# Mutating a minibinder against Legionella lumazine synthase

Target, Legionella 6,7-dimethyl-8-ribityllumazine synthase: MKHIKVSPNEVVHSFPIAIVVSRFNDAVTQELQKGAIERLKERGFTSQDITVIEVPGAVEIPLIVKQVALSGDVKVIIAQGAVIRGDTSHYDYVCEQVSNGCQRVALDHNIPVIFGILTTENEEQAWDRLGGSHGHKGRDAADCAIEMYQIRQQLEQLYKL

Starting minibinder, 63 residues: NLFGLNDEQYEEFIRLVRRGARFLAHALKQTSKSNMSDEQKRAYIEVEVRQALRRIIQFLREQ

Computed backbone of the complex, before any changes:
Amino acid sequence: MKHIKVSPNEVVHSFPIAIVVSRFNDAVTQELQKGAIERLKERGFTSQDITVIEVPGAVEIPLIVKQVALSGDVKVIIAQGAVIRGDTSHYDYVCEQVSNGCQRVALDHNIPVIFGILTTENEEQAWDRLGGSHGHKGRDAADCAIEMYQIRQQLEQLYKL
Amino acid sequence: NLFGLNDEQYEEFIRLVRRGARFLAHALKQTSKSNMSDEQKRAYIEVEVRQALRRIIQFLREQ
Repeated sequence: MKHIKVSPNEVVHSFPIAIVVSRFNDAVTQELQKGAIERLKERGFTSQDITVIEVPGAVEIPLIVKQVALSGDVKVIIAQGAVIRGDTSHYDYVCEQVSNGCQRVALDHNIPVIFGILTTENEEQAWDRLGGSHGHKGRDAADCAIEMYQIRQQLEQLYKL
Repeated sequence: NLFGLNDEQYEEFIRLVRRGARFLAHALKQTSKSNMSDEQKRAYIEVEVRQALRRIIQFLREQ
């Protein structure tokens, strides 16, 4: 039996990574971005490894993620944004469009796209996930990006061409 | 042109080669700064080579 399991404490070399982050709900998304960048730097990344692309809103994320994937310049893409439910039914459509769009890019272009977008009922829930009672979603996205890179490295080593 | 590729296809071929070289150079630099064993360093480098070749070969087959 072969078991691919990445240790969360294992030291890894850095790799080129992009963060596509929306500006809408900017206080929340700035904290998401900060957490991801700080965690990547704690794990040995430098500013030369990290490209940040800002977009207006969450619905614009999948298109730019696709363009970054097509460039071939990075190993992993982190998508960050905040979609907070309002008084209309648009919340569900936005969340579905963004999640499906990011997933499609990842599968079509064979590149990890880390879904680091907060989808919450209110702003308080968003802040609970930015260093509050529920951890930090931005930092978690960085750890997920590193783990996905490691899993894929091990798969490539296991299933040689 | 050189491989029966038009100018756009040739530019994409060159882009794929440059991407592979860039990732390989980055991996060589970063692993040299680590305390990884030589076996671990070799494994990372071999993955970069395989990934670059796979992308190039698949591109050529699809033309």

The site comprised the target's loop around His13 to Pro16, Asp49, the stretch from Gly72 to Lys75, and the C-terminal helix and tail. The binder met it with two helices and their connecting loop. Structures and binding effects alike were computed, not measured. Each candidate was made from the parent sequence, the best binder so far, and its mutations were carried forward only if predicted binding improved.

## 1. His26 to Tyr

According to the prediction, His26 to Tyr made the binder no better or worse at holding the target. On helix 1, either ring lay against target Phe15 and Pro16 and hydrogen-bonded to Asp49. Binder Arg19 lost its hydrogen bond to the target's Gly72 backbone.

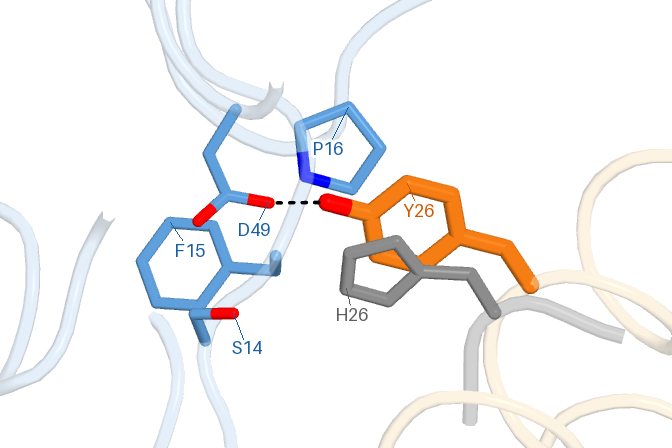
His26 to Tyr, with the old side chain gray, the new one orange, and target Phe15, Pro16 and Asp49 blue. These views use one predicted model apiece and draw its polar contacts as dashes; the text follows the consensus of the predictions, so the two can differ.

## 2. Glu48 to Ser

Given Glu48 to Ser, the model expected diminished binding. Glu48, on helix 2, had formed a salt bridge with target Lys75. The candidate could not be placed reliably, but a short, neutral serine presumably could not replace that pairing.

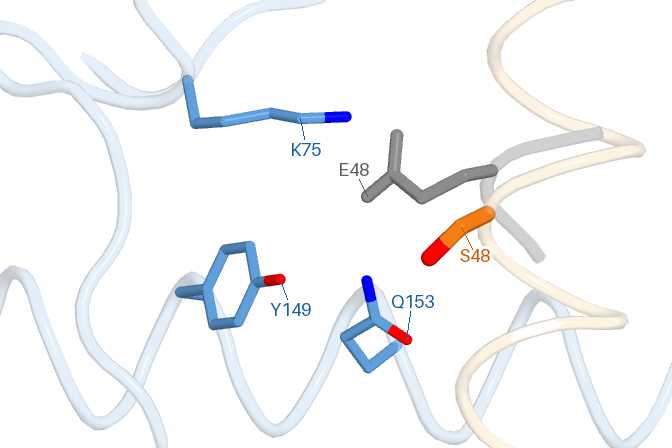
Glu48 to Ser, overlaid on the parent pose, with target Lys75, Tyr149 and Gln153.

## 3. Tyr44 to Val

After Tyr44 to Val, the predicted affinity was about the same. This helix 2 position still touched target His13, but gave up packing against Gln153 and a hydrogen bond to Gln150. Those glutamine contacts apparently contributed little here.

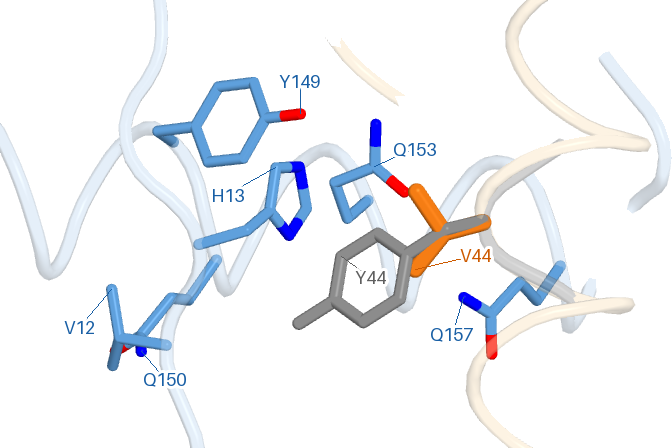
Tyr44 to Val, with target His13, Gln150 and Gln153.

## 4. Glu48 to Lys and Arg54 to Pro

Computed against the parent sequence, Glu48 to Lys with Arg54 to Pro was negative for binding. The original residues had formed salt bridges with target Lys75 and Glu156, respectively. No dependable pose emerged; repulsion between the lysines or a proline distorting helix 2 could have been responsible.

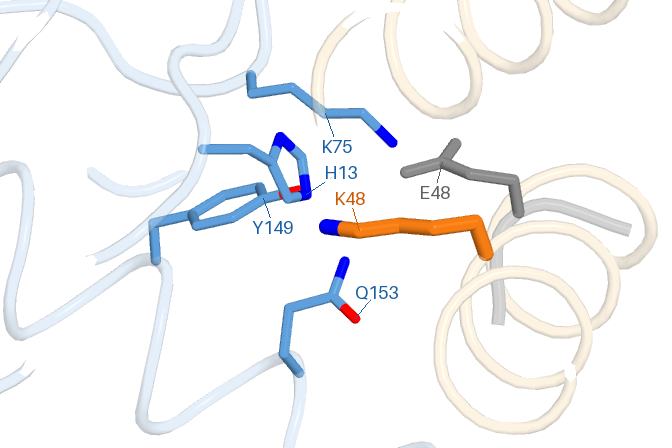
Glu48 to Lys, overlaid on the parent pose, with target His13, Lys75 and Gln153.

## 5. Arg22 to Lys and Glu48 to His

When Arg22 to Lys and Glu48 to His were introduced, the modelled complex was weaker, and its geometry uncertain. Lysine kept the charge with which Arg22, on helix 1, had paired with target Asp73, whereas histidine removed the acid facing target Lys75. The serine result made position 48 the likelier cause, though neither mutation was isolated.

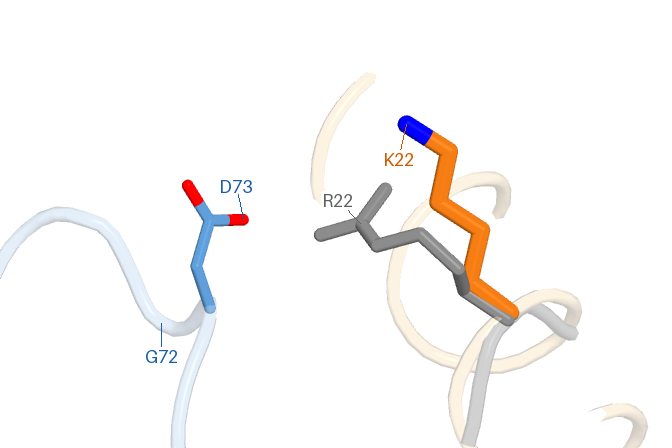
Arg22 to Lys, overlaid on the parent pose, with target Gly72 and Asp73.

## 6. Asp7 to Pro and Met36 to Tyr

According to the prediction, Asp7 to Pro with Met36 to Tyr made the binder better at holding the target. In the connecting loop, Met36 had rested against target Val12 and His13. Tyrosine packed against His13 and hydrogen-bonded to both its side chain and backbone, although binder Arg50 now sat near the like charge of target Lys160.

The new bonds offered a plausible explanation, but position 7, without lasting target contact, might have helped by shaping the start of helix 1. Both mutations entered the parent sequence.

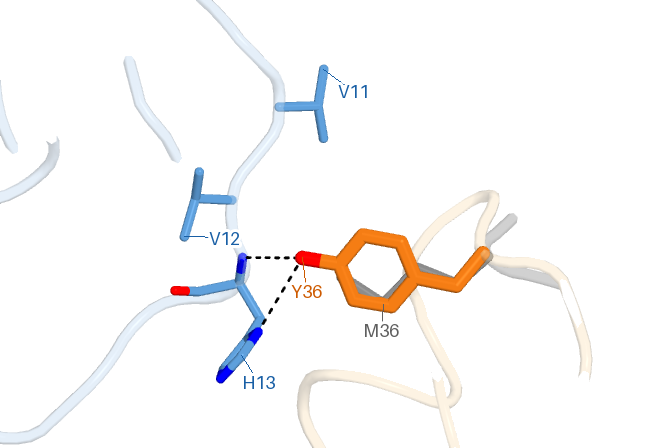
Met36 to Tyr, with target Val11, Val12 and His13.

## 7. Phe13 to Tyr and His26 to Tyr

Given Phe13 to Tyr and His26 to Tyr, the model expected improved binding, and both were kept. Binder position 13, on helix 1, made no persistent target contact before or after. Tyr26 preserved the contacts with target Phe15, Pro16 and Asp49, and binder Arg19 again lost its bond to target Gly72. The contacts did not explain the gain, and Tyr26 alone had been neutral in the starting design.

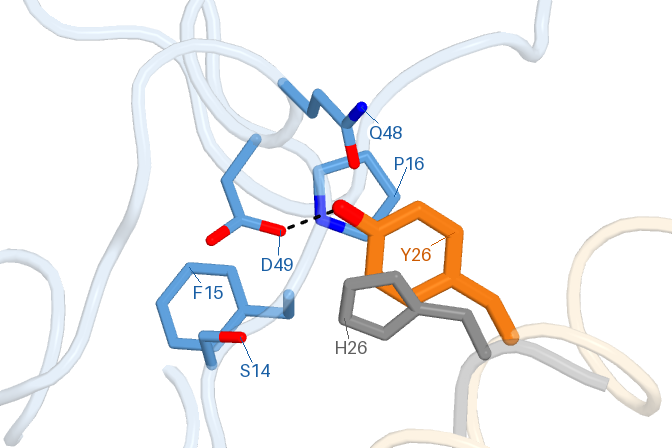
His26 to Tyr, with target Phe15, Pro16, Gln48 and Asp49.

## 8. Tyr36 to Arg and Tyr44 to Ala

After Tyr36 to Arg and Tyr44 to Ala, the predicted affinity was far lower. Both rings had packed against target His13, and the candidate had no trustworthy pose. Valine had earlier been tolerated at 44, so the cost may have come from losing Tyr36, trimming 44 too far, or both.

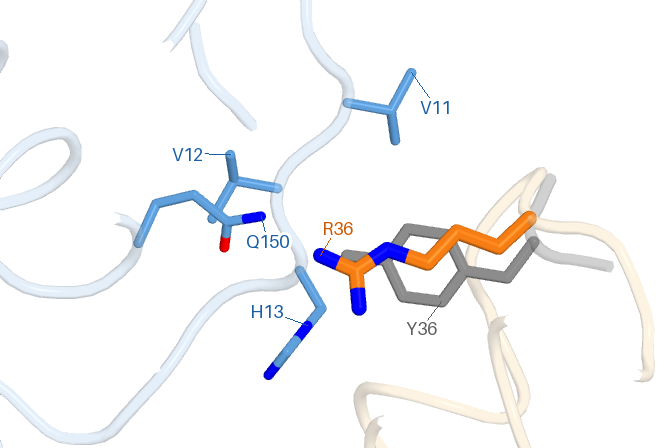
Tyr36 to Arg, overlaid on the parent pose, with target Val12, His13 and Gln150.

## 9. Arg15 to Gly and Val47 to Ala

Computed against the parent sequence, Arg15 to Gly with Val47 to Ala was strongly negative for binding. Glycine lost the hydrogen bond to the target's Leu70 backbone and may have loosened helix 1. On helix 2, alanine still reached target Glu156, but no longer Gln153 or Gln157. Either loss could have mattered, and a new bond from binder Arg19 to the target's Ser71 backbone did not compensate.

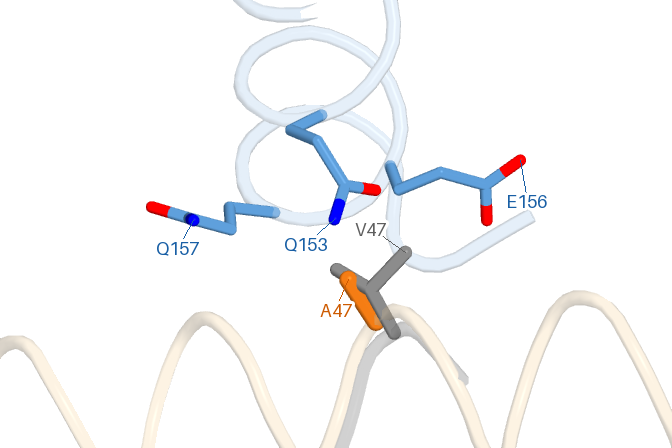
Val47 to Ala, with target Gln153, Glu156 and Gln157.

## 10. Gln40 to Lys

When Gln40 to Lys was introduced, the modelled complex was about as tight as before. This helix 2 position had lacked a stable partner and now formed a salt bridge with target Glu10. Perhaps the pairing barely repaid the cost of taking both charges from water.

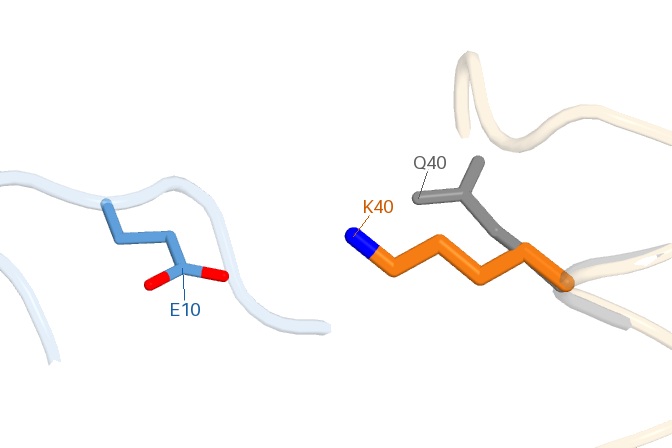
Gln40 to Lys, with target Glu10.

## 11. Phe23 to Tyr

According to the prediction, Phe23 to Tyr made the binder worse at holding the target. From helix 1, phenylalanine had nestled against target Pro16 and Gly72 through Lys75. Tyrosine added hydrogen bonds to the Gly72 and Val74 backbones but lost Pro16, while binder Arg50 left target Leu161. Accommodating the hydroxyl seemed to cost more in packing than it returned.

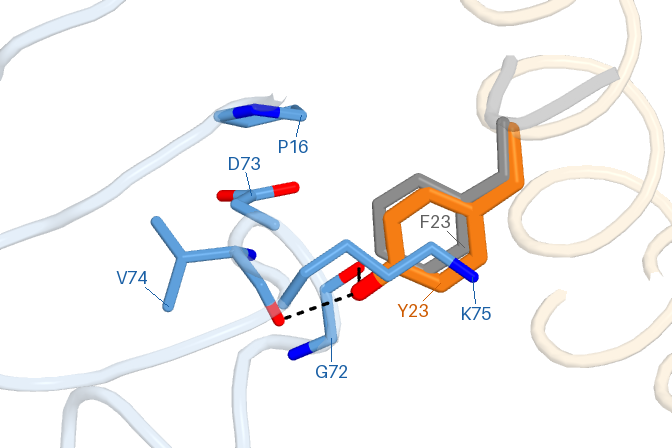
Phe23 to Tyr, with target Pro16 and Gly72 through Lys75.

## 12. Tyr26 to Ala and Tyr44 to Gln

Given Tyr26 to Ala and Tyr44 to Gln, the model expected greatly diminished binding and found no reliable pose. Alanine presumably could not cover target Phe15 and Pro16 or bond to Asp49, while glutamine removed a ring from beside target His13 and Gln153. The earlier tolerance of valine at 44 pointed tentatively to position 26.

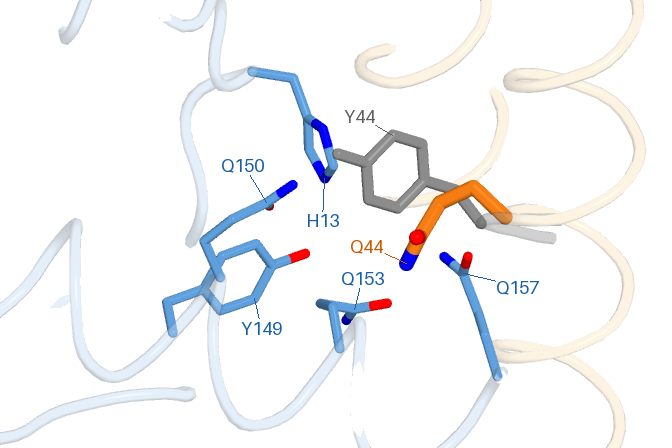
Tyr44 to Gln, overlaid on the parent pose, with target His13, Gln150 and Gln153.

## 13. Tyr26 to His and Gln30 to Glu

After Tyr26 to His and Gln30 to Glu, the computed affinity was lower. Histidine kept the tyrosine's partners and added packing and a backbone hydrogen bond at target Ser14. One helical turn along, Glu30 stayed against target His13 but lost glutamine's bond to Ser14. Replacing an amide with a charged group that cannot donate a hydrogen bond may have hurt, as may the smaller ring.

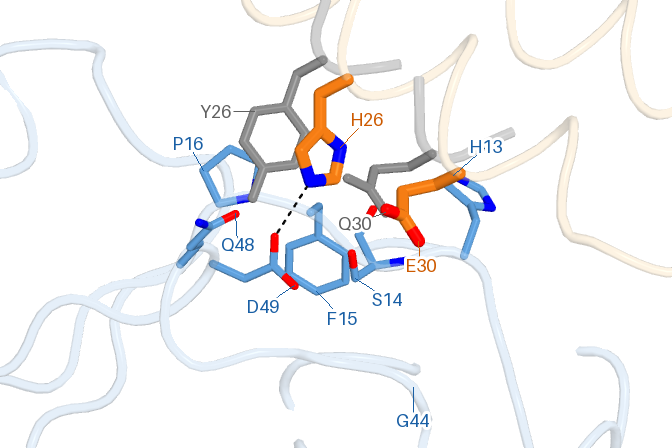
Tyr26 to His and Gln30 to Glu, with target His13 through Pro16 and Asp49.

## 14. Tyr26 to His and Tyr36 to Phe

Computed against the parent sequence, Tyr26 to His with Tyr36 to Phe was strongly negative for binding. His26 retained the same partners. Phe36 lay along target Val11 to His13 but, lacking the hydroxyl, lost the hydrogen bonds to His13. Binder Phe23 also left target Gly72, and binder Arg55 approached the like charge of target Lys75. The missing hydroxyl was a likely contributor, though it was not tested alone.

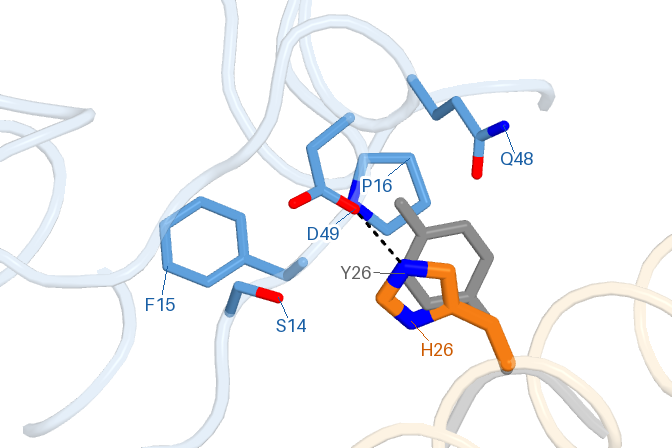
Tyr26 to His, with target Phe15, Pro16 and Asp49.

## 15. Arg22 to Ala and Arg50 to Gln

When Arg22 to Ala and Arg50 to Gln were introduced, the predicted complex was much weaker. Alanine lost the salt bridge to target Asp73 and put nothing in its place. On helix 2, Arg50 had bonded to the target's Lys160 backbone and lain against Lys160 and Leu161, whereas glutamine only grazed Glu156 and Lys160. Either helix's loss could have driven the drop.

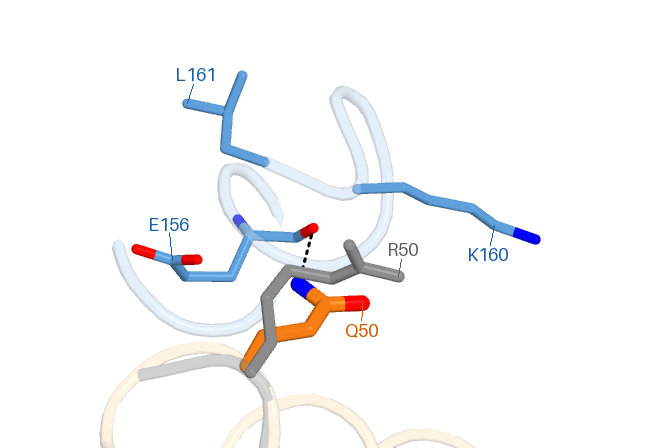
Arg50 to Gln, with target Glu156, Lys160 and Leu161.

## 16. Ala43 to Ser and Arg54 to Asp

According to the prediction, Ala43 to Ser with Arg54 to Asp made the binder far worse at holding the target. On helix 2, Ala43 had touched target Gln157, while Arg54 paired with target Glu156 and held Leu161 through packing and a backbone hydrogen bond. The new pose was uncertain. An aspartate facing Glu156 would probably be repelled, though the serine could also have contributed.

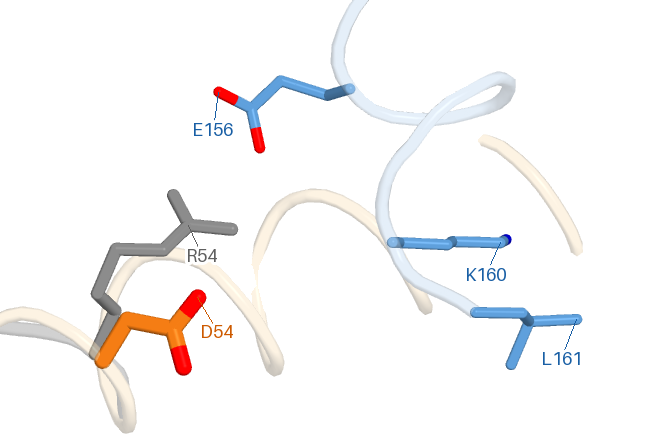
Arg54 to Asp, with target Glu156, Lys160 and Leu161.

## 17. Arg22 to Tyr

Given Arg22 to Tyr, the model expected greatly improved binding, and the mutation was kept. The ring packed against target Asp73, and binder Arg19 took over the salt bridge, also bonding to the target's Ala69 backbone. Binder Arg50 gained a bond to the target's Glu156 backbone but left Leu161, and binder Arg19 and Phe23 stopped packing against target Gly72. The benefit probably came from adding an aromatic surface while a neighbouring arginine still satisfied the acid.

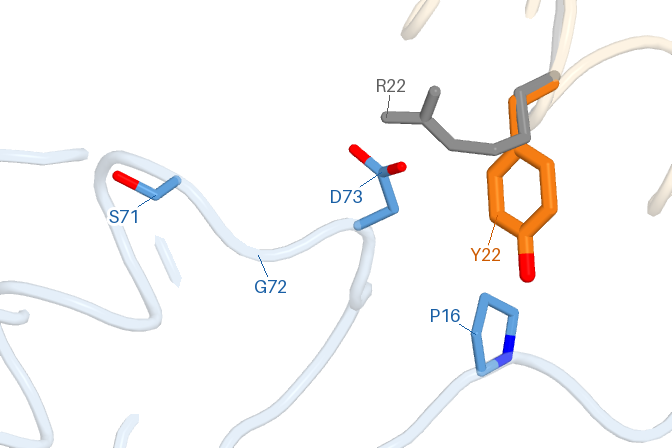
Arg22 to Tyr, with target Pro16, Ser71, Gly72 and Asp73.

## What this target wants from a binder

Candidate 17 was the best overall, with a confidently modelled interface and far better predicted binding than the start. It carried Asp7 to Pro, Phe13 to Tyr, Arg22 to Tyr, His26 to Tyr and Met36 to Tyr.

Final sequence: NLFGLNPEQYEEYIRLVRRGAYFLAYALKQTSKSNYSDEQKRAYIEVEVRQALRRIIQFLREQ

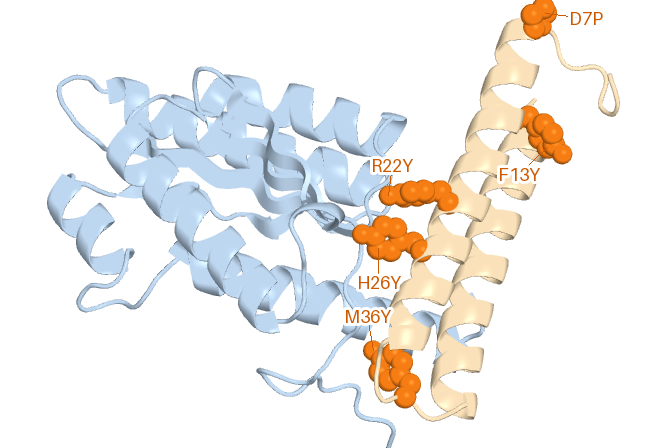
The final complex, with the target pale blue, the binder pale orange and the mutated side chains as orange spheres.

On helix 1, the predictions favored aromatic side chains: Tyr22 against target Asp73, with binder Arg19 supplying the countercharge; Phe23 against target Pro16 and Val74; and Tyr26 covering target Phe15 and Pro16 while bonding to Asp49. Around target His13 and Ser14, they favored hydrogen-bond donors, binder Tyr36 and Gln30, although that evidence came from paired mutations.

On helix 2, they favored an acid at 48 facing target Lys75. Paired mutations also supported keeping Val47, Arg50 and Arg54 against the target's C-terminal end, and Arg15 on helix 1. Binder positions 40 and 44 tolerated lysine and valine, respectively.

The predictions argued against a hydroxyl at binder position 23, removing the acid at 48 and, less directly, placing an acid or proline at 54 or cutting interface side chains back to alanine or glycine. An extra hydrogen bond or salt bridge was no guarantee of better predicted binding.